Reading substitutions in a minibinder against a putative acetyltransferase

The target is a putative acetyltransferase, or possibly one domain of it: MKFAVTPEPWDAEDGARLRSMQRSELDARYGSDDHEPGSAPSAEDITVFLVARNHEGTAIACGALRRLDAASAEIKRMFVLPHHRGSGAATAVLRSLEAEAARLGLSELKLETGTAQPDAIRFYEREGYRLIDNFGPYEGEPLSVCYARSLV

The starting design is a minibinder of 65 residues: QLNLGYIATPEDMQGILRLGMSIRKMRKELRKLRAAGDTENAEKLAAIIEIDMEIFKILDAIFNP

Here is the predicted structure of the unmutated complex.
């Protein structure tokens, strides 16, 4: 019924469009196009990229994993089209990313989101992610909050 | 922790966001200075960042108790 969540190429048209829409939304929220504290993900460093499609085949949500180390990956580029929010698409992508991470032998997923993104904070907390100290490029970043979930 | 009963306005929240973005920009510049080996300017900028981070922490505690 709800969604088919499957791997798709990072550079394919639908995935690129969803990520461009996310960037536009965040640029407007921060008032700047230079708001990412770490390096932007690329086709070369993304391990998993998933797209959710509704029953009509429309790409409505996406999310990605970037490996951090032997045991963990970072969730990047979680986005749901505005008109499809509240439909369960974000949860479907998140659970599929977790399943992919487990298949790859990873034991933990981490993420960064912004203090100015309360909806994202609420979502991850609801989905069982716990607050952790900021990690990697987010250490010392005042606008960043970080979360993690154990897969074991 | 002392709660002064202050209620943040939208203008207060914009000010915190602008300060946080300013700190983020300075941190990017600091990384460039360190990569270039410009340790003197890196140390000067790091000190400014440290001051602004303390101000940010104080404002954040007041506005988000």
């Amino acid at each position: 019924m709800k969604f088919a969540v499957t791997p798709e190429p990072w550079d394919a048209e639908d995935g690129a469009r969803l990520r461009s829409m996310q960037r536009s939304e965040l640029d407007a929220r921060y008032g700047s196009d230079d708001h990412e504290p770490g390096s932007a993900p690329s086709a070369e460093d993304i391990t998993v990229f998933l797209v959710a499609r509704n029953h009509e085949g429309t790409a409505i949500a996406c999310g990605a994993l970037r490996r951090l180390d032997a045991a963990s990956a970072e969730i990047k580029r979680m986005f749901v089209l505005p008109h499809h929010r509240g439909s369960g698409a974000a949860t479907a992508v998140l659970r599929s990313l977790e399943a992919e991470a487990a298949r790859l032998g990873l034991s933990e997923l981490k993420l960064e989101t912004g203090t100015a993104q309360p909806d994202a904070i609420r979502f991850y907390e609801r989905e069982g992610y716990r607050l952790i100290d900021n990690f990697g490029p987010y250490e010392g970043e005042p606008l960043s909050v970080c979360y993690a979930r154990s897969l074991v | 922790q002392l709660n002064l009963g202050y209620i943040a306005t939208p203008e207060d929240m914009q000010g915190i966001l602008r300060l946080g973005m300013s700190i983020r920009k300075m941190r990017k510049e600091l990384r460039k200075l360190r990569a270039a080996g410009d340790t003197e300017n890196a140390e000067k900028l790091a000190a400014i960042i440290e001051i602004d981070m303390e101000i940010f922490k104080i404002l954040d505690a007041i506005f988000n108790p």

The site consists mostly of target loops. One stretch runs from the helical Arg29 and Tyr30 into a loop bearing Ser32, Asp34, His35, Glu36 and Pro37. Another runs through Glu139, Gly140, Glu141, Pro142 and Leu143. The binder meets this mixture of acidic and nonpolar groups with its first helix and part of its second.

All structures and binding effects described here are computed, and none has been measured. Each mutant is compared with the template, meaning the best design so far, which at first is the starting design. Substitutions always refer to the binder.

1. Does p.Arg24His help, hurt or make no difference? It is predicted to help. In the first helix, binder Arg24 forms a salt bridge with target Glu141 and hydrogen bonds to target Ser144 and the His35 backbone. Histidine still rests against target His35 and Pro37, but bonds to the Asp34 backbone and meets Glu141 through packing and a hydrogen bond. Nearby, binder Arg27 gains a bond to the backbone of target Gly140, while binder Lys28 loses its backbone bonds to target Asp34 and Glu36. The compact ring may fit better between the loops. This mutant becomes the template.

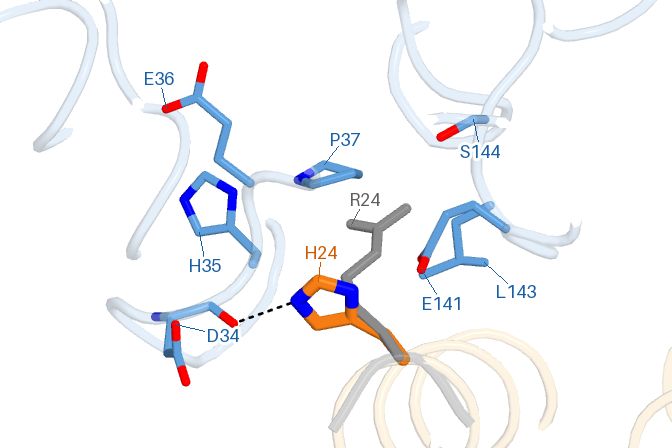
The p.Arg24His substitution, with the old side chain in gray, the new one in orange, and target residues including Asp34, His35, Pro37 and Glu141 in blue. Dashes in these pictures mark polar contacts in a single prediction; only those that persist from model to model count as bonds in the text.

2. If p.Arg27Ala goes into the binder, is the complex more or less stable? It is expected to be far less stable. From the first helix, binder Arg27 hydrogen bonds to the backbones of target Glu139 and Gly140, lies against Gly140 and Glu141, and pairs its charge with Glu141. A methyl group cannot supply those polar interactions, which may be why the mutant has no reliable placement on the target. The template keeps arginine.

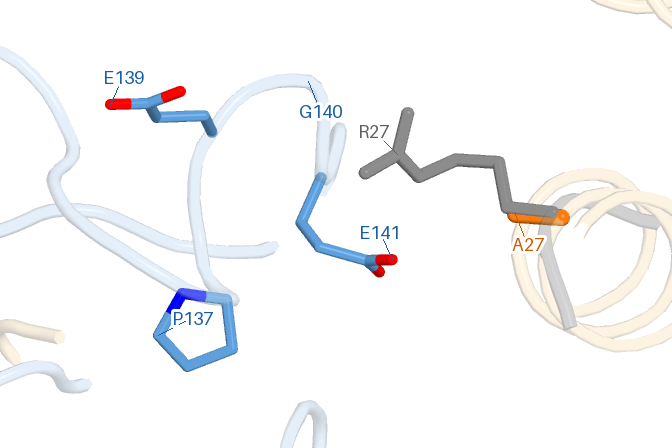
The p.Arg27Ala mutant overlaid on the template's pose, beside target Glu139, Gly140 and Glu141.

3. What happens to binding when the binder carries p.Gly20Ile? Predicted binding deteriorates sharply. Binder Gly20, in the first helix, only grazes target Pro142 and Leu143, and with isoleucine there no convincing bound arrangement emerges. A likely reading is that the helix passes too close to the target loop to admit a branched side chain. Glycine stays.

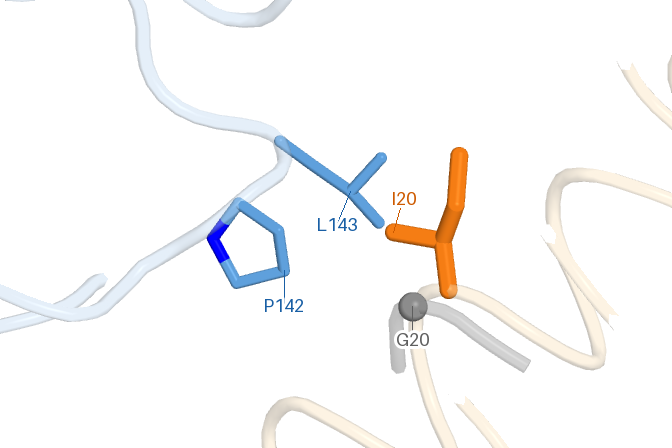
The p.Gly20Ile substitution with target Pro142 and Leu143.

4. How would you describe the impact of p.Arg27Lys on binding? Strongly negative, according to the prediction. Lysine keeps the positive charge and still touches target Gly140, but arginine's backbone hydrogen bonds and its salt bridge to target Glu141 disappear. Arginine's flat guanidinium group can address several acceptors at once, which the shorter lysine apparently cannot do here. The template is unchanged.

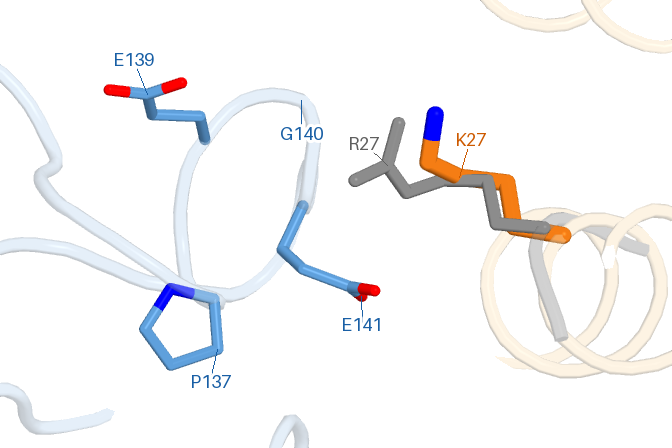
The p.Arg27Lys substitution beside target Glu139, Gly140 and Glu141.

5. Would you rate p.Ile23Asn as helpful, harmful or neutral? It is predicted to be very harmful. Binder Ile23, in the first helix, leans on target Pro142. Asparagine does too, but the binder shifts position. Its His24 gains a bond to the backbone of target His35, while its Arg27 loses the bond to target Glu139 and both packing and salt bridge with target Glu141. A nonpolar contact with the proline may help hold the arginine in register. Isoleucine is retained.

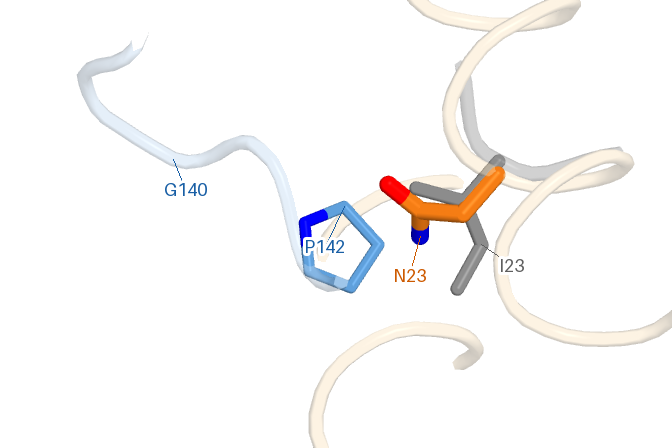
The p.Ile23Asn substitution with target Gly140 and Pro142.

6. With p.Ile16Leu in the binder, is the complex more or less stable? It is computed to be more stable. Neither isoleucine nor leucine at this first-helix position makes lasting contact with the target, so the contacts do not explain the gain. Leucine generally suits a helix better than the beta-branched isoleucine, which is one possible reason. The template now carries p.Ile16Leu + p.Arg24His.

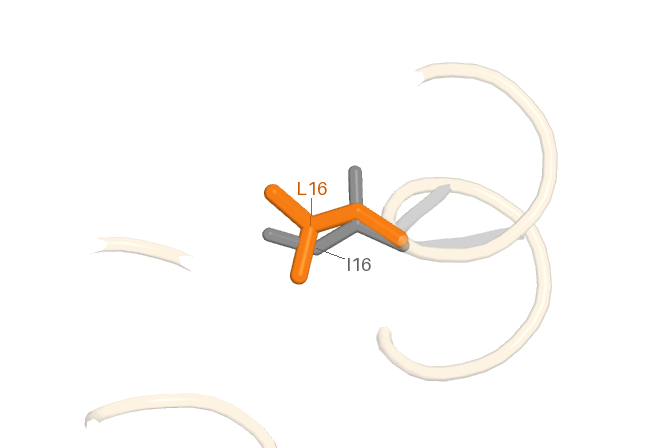
The p.Ile16Leu substitution, with no target residue near enough to draw.

7. What becomes of binding when the binder carries p.Met21Trp? It is expected to weaken greatly. Binder Met21, in the first helix, nestles among target Tyr30, His35 and Leu143. Tryptophan keeps His35 and reaches target Ser32 but gives up Tyr30 and Leu143, and binder Leu17 also loses target Tyr30. A new bond from binder Lys28 to the backbone of target Asp34 does not compensate. The rigid indole seems too bulky for a space that flexible methionine fills, and the template keeps methionine.

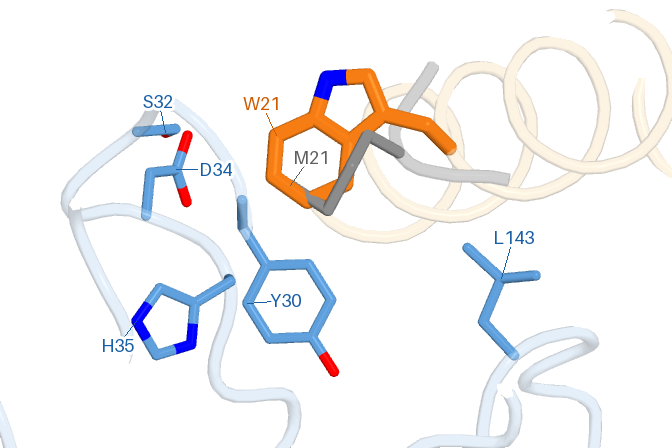
The p.Met21Trp substitution among target Tyr30, Ser32, His35 and Leu143.

8. What impact would you expect from p.Gly20Tyr? The predicted impact is severely negative. Where glycine just brushes target Pro142 and Leu143, tyrosine leaves the binder without a dependable docked position. An aromatic ring can stack well on proline, but only if it has room. Together with the isoleucine mutant, this suggests that bulk is the problem at binder position 20, which remains glycine.

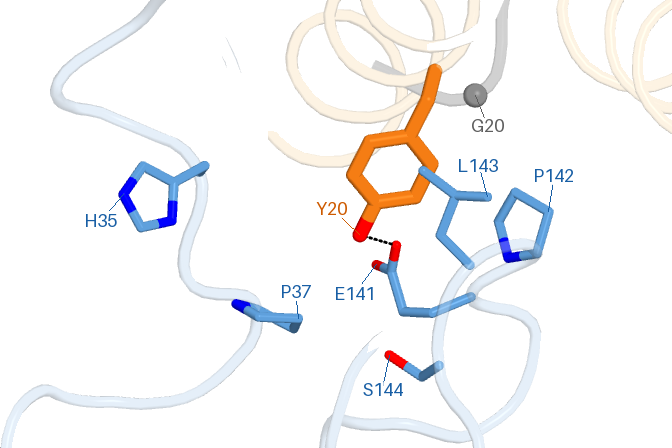
The p.Gly20Tyr substitution with target residues including His35, Glu141, Pro142 and Leu143.

9. Does p.Phe56Thr help, hurt or leave things level? It hurts predicted binding badly. Binder Phe56 reaches from the second helix to cover target Pro142 and Leu143. Threonine makes only glancing contact with the proline and none with the leucine, probably leaving this nonpolar patch partly exposed. The substitution is not carried forward.

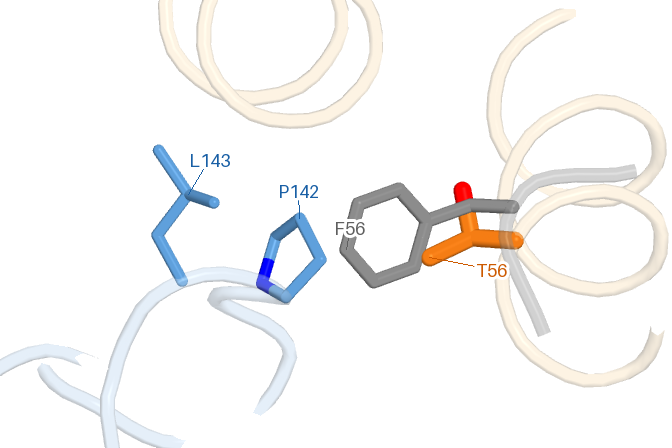
The p.Phe56Thr substitution opposite target Pro142 and Leu143.

10. If the binder takes on p.Arg27Glu, does the complex gain or lose stability? It is predicted to lose a great deal. Arginine's network with target Glu139, Gly140 and Glu141 gives way to a complex with no trustworthy geometry. Repulsion from the acidic loop may contribute, but alanine and lysine also fare very poorly, so the shared cause is more likely the missing guanidinium group. The template stands.

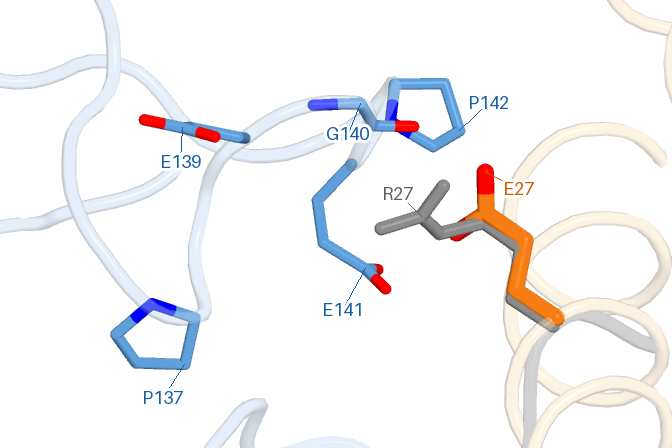
The p.Arg27Glu mutant overlaid on the template's pose, near target Glu139, Gly140, Glu141 and Pro142.

11. What happens to binding with p.His24Arg? Modelled binding deteriorates. Restoring arginine brings back the salt bridge to target Glu141 and the bonds to target Ser144 and the His35 backbone, and binder Lys28 regains its backbone bonds. Lost are histidine's bond to the backbone of target Asp34 and the bond from binder Arg27 to target Gly140. As in the first mutant, the placement of polar contacts seems to matter more than their abundance. Histidine stays.

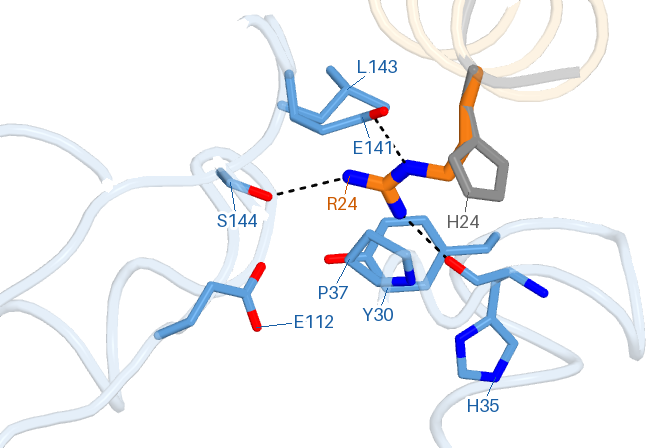
The p.His24Arg substitution with target residues including His35, Pro37, Glu141 and Ser144.

12. How would you describe the effect of p.Arg31Lys? Negligible, as far as the prediction goes. In the starting design, binder Arg31 in the first helix bonds to the backbone of target Pro37, but in the present template it has no persistent partner on the target. Lysine finds none either and preserves the charge, so there seems little to gain or lose. The template keeps arginine.

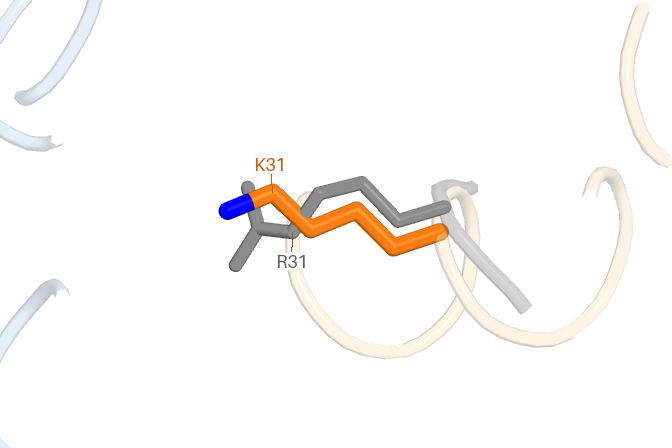
The p.Arg31Lys substitution, with no target residue within drawing range.

13. Is p.Phe56Asn a help, a hindrance or neither? It is a predicted hindrance. Like threonine, asparagine hardly reaches target Pro142 and gives up the phenyl ring's contact with target Leu143, again suggesting that the patch needs a large nonpolar partner. The penalty is smaller than with threonine, a difference the contacts leave unexplained. Phenylalanine remains.

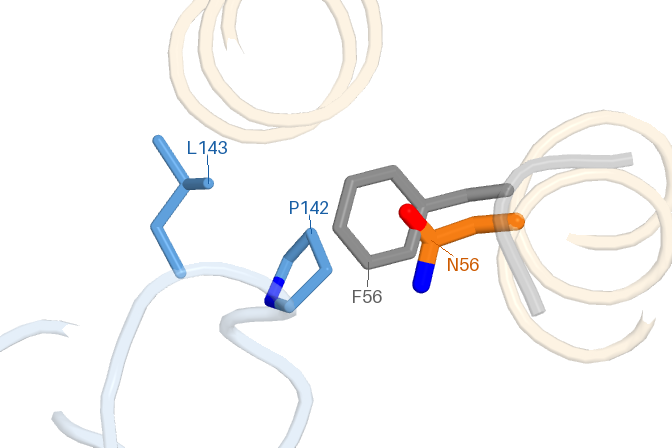
The p.Phe56Asn substitution with target Pro142 and Leu143.

14. Would p.Met53Gln make the complex more or less stable? Its computed stability is about the same. Binder Met53, in the second helix, sits against target Pro142, whereas glutamine hydrogen bonds to the backbone of target Gly140. The side chains are similar in length, and the new polar contact may roughly repay the lost packing. Methionine stays in the template.

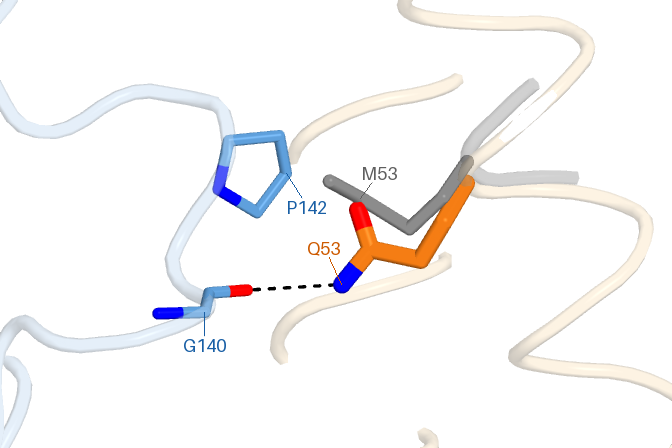
The p.Met53Gln substitution beside target Gly140 and Pro142.

15. How does binding respond when the binder carries p.Lys25Ser? It is expected to stay level. Binder Lys25, in the first helix, only skims target Ser32, and serine makes no sustained contact at all. Such a marginal interaction apparently contributes little. The substitution is not adopted.

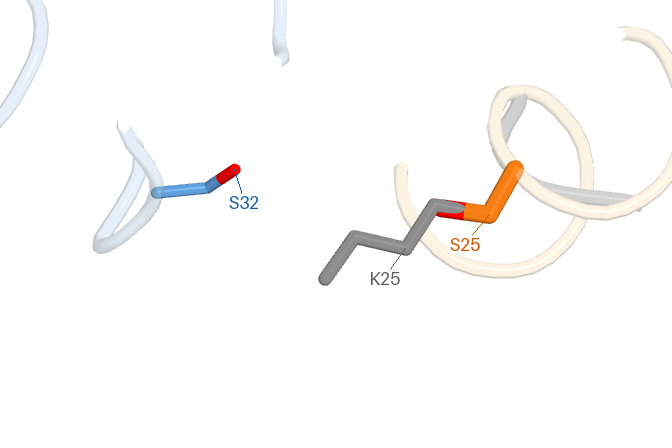
The p.Lys25Ser substitution near target Ser32.

16. How would you judge the impact of p.Lys28Tyr? Negative, by prediction. From the first helix, binder Lys28 lies along target Asp34 and forms a salt bridge with it. Tyrosine is uncharged and settles on no target residue, so the loss of that charge pair is the likely cost. Lysine is kept.

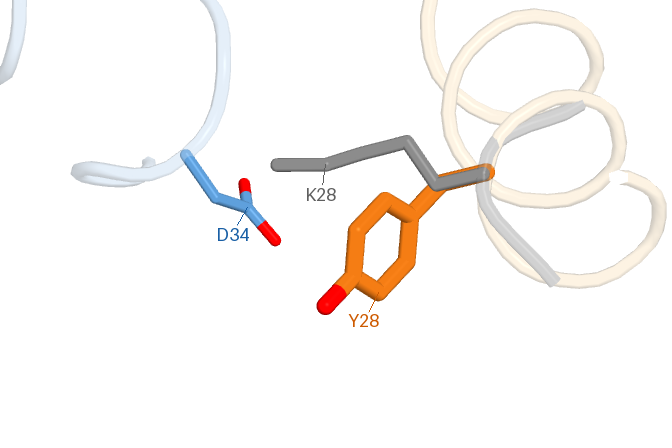
The p.Lys28Tyr substitution with target Asp34.

17. Does p.Ile7Lys help, hurt or come out neutral? It is predicted to be neutral. Binder position 7 lies in a loop, where neither isoleucine nor lysine engages the target consistently. That probably explains why even a switch from nonpolar to charged is tolerated. The template does not change.

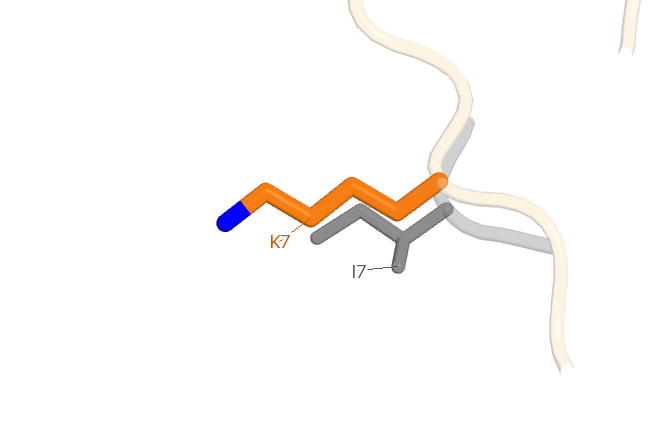
The p.Ile7Lys substitution, with no target residue close enough to show.

18. If p.Arg27Lys goes into the template now that it carries Leu16, is the complex more or less stable? Far less stable, the prediction says. As in the fourth mutant, lysine retains only packing against target Gly140, losing the backbone bonds to target Glu139 and Gly140 and the salt bridge to Glu141. The gain at binder position 16 does not rescue it, and arginine stays.

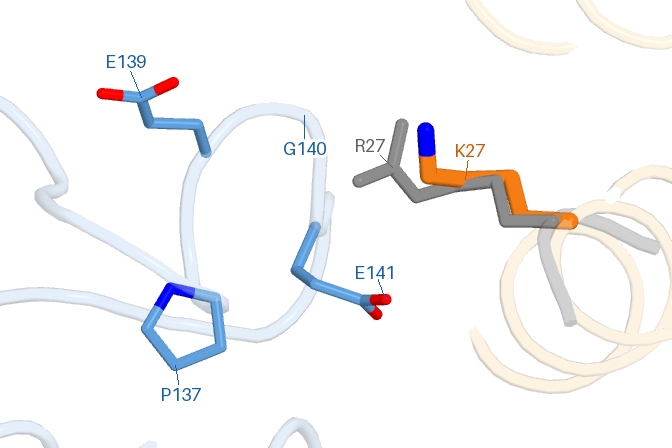
The p.Arg27Lys substitution with target Pro137, Glu139, Gly140 and Glu141.

The best design of the series carries p.Ile16Leu + p.Arg24His, ranks far above the starting design in predicted binding, and has a confidently modelled interface: QLNLGYIATPEDMQGLLRLGMSIHKMRKELRKLRAAGDTENAEKLAAIIEIDMEIFKILDAIFNP

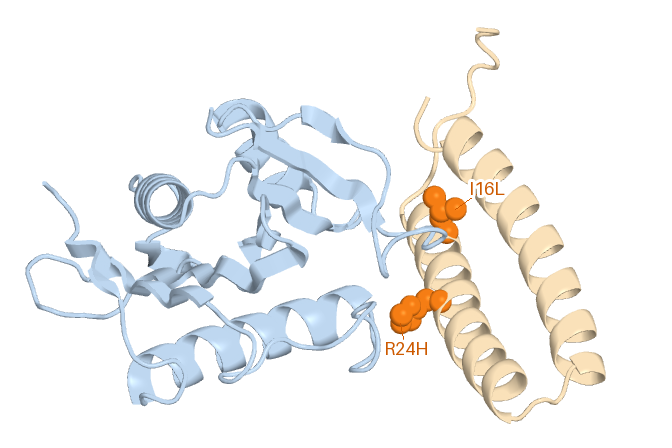
The whole final complex, with the target in pale blue, the binder in pale orange, and the binder's Leu16 and His24 side chains as orange spheres.

The predictions favor a binder that places specific polar groups against the target's acidic loops. Binder position 27 calls for arginine, which engages the backbones of target Glu139 and Gly140 and the charge of Glu141; alanine, glutamate and even lysine fall far short. At binder position 24, histidine is preferred to arginine and links target Asp34, His35 and Pro37 with Glu141. At binder position 28, lysine supplies a positive partner for target Asp34 that tyrosine does not.

They also favor well-fitted nonpolar cover. Binder Leu17 and Met21 meet target Tyr30 and Leu143, although Leu17 is never varied here. Binder Ile23 and Phe56 close around target Pro142, with the phenylalanine also reaching target Leu143. The changes to avoid in the binder are bulky replacements for Gly20, tryptophan at position 21, and small polar residues at 23 or 56. Away from direct contact, leucine is favored over isoleucine at binder position 16. Lysine at binder positions 7 or 31, serine at 25 and glutamine at 53 each leave predicted binding about level, making these the likeliest places to tolerate variation.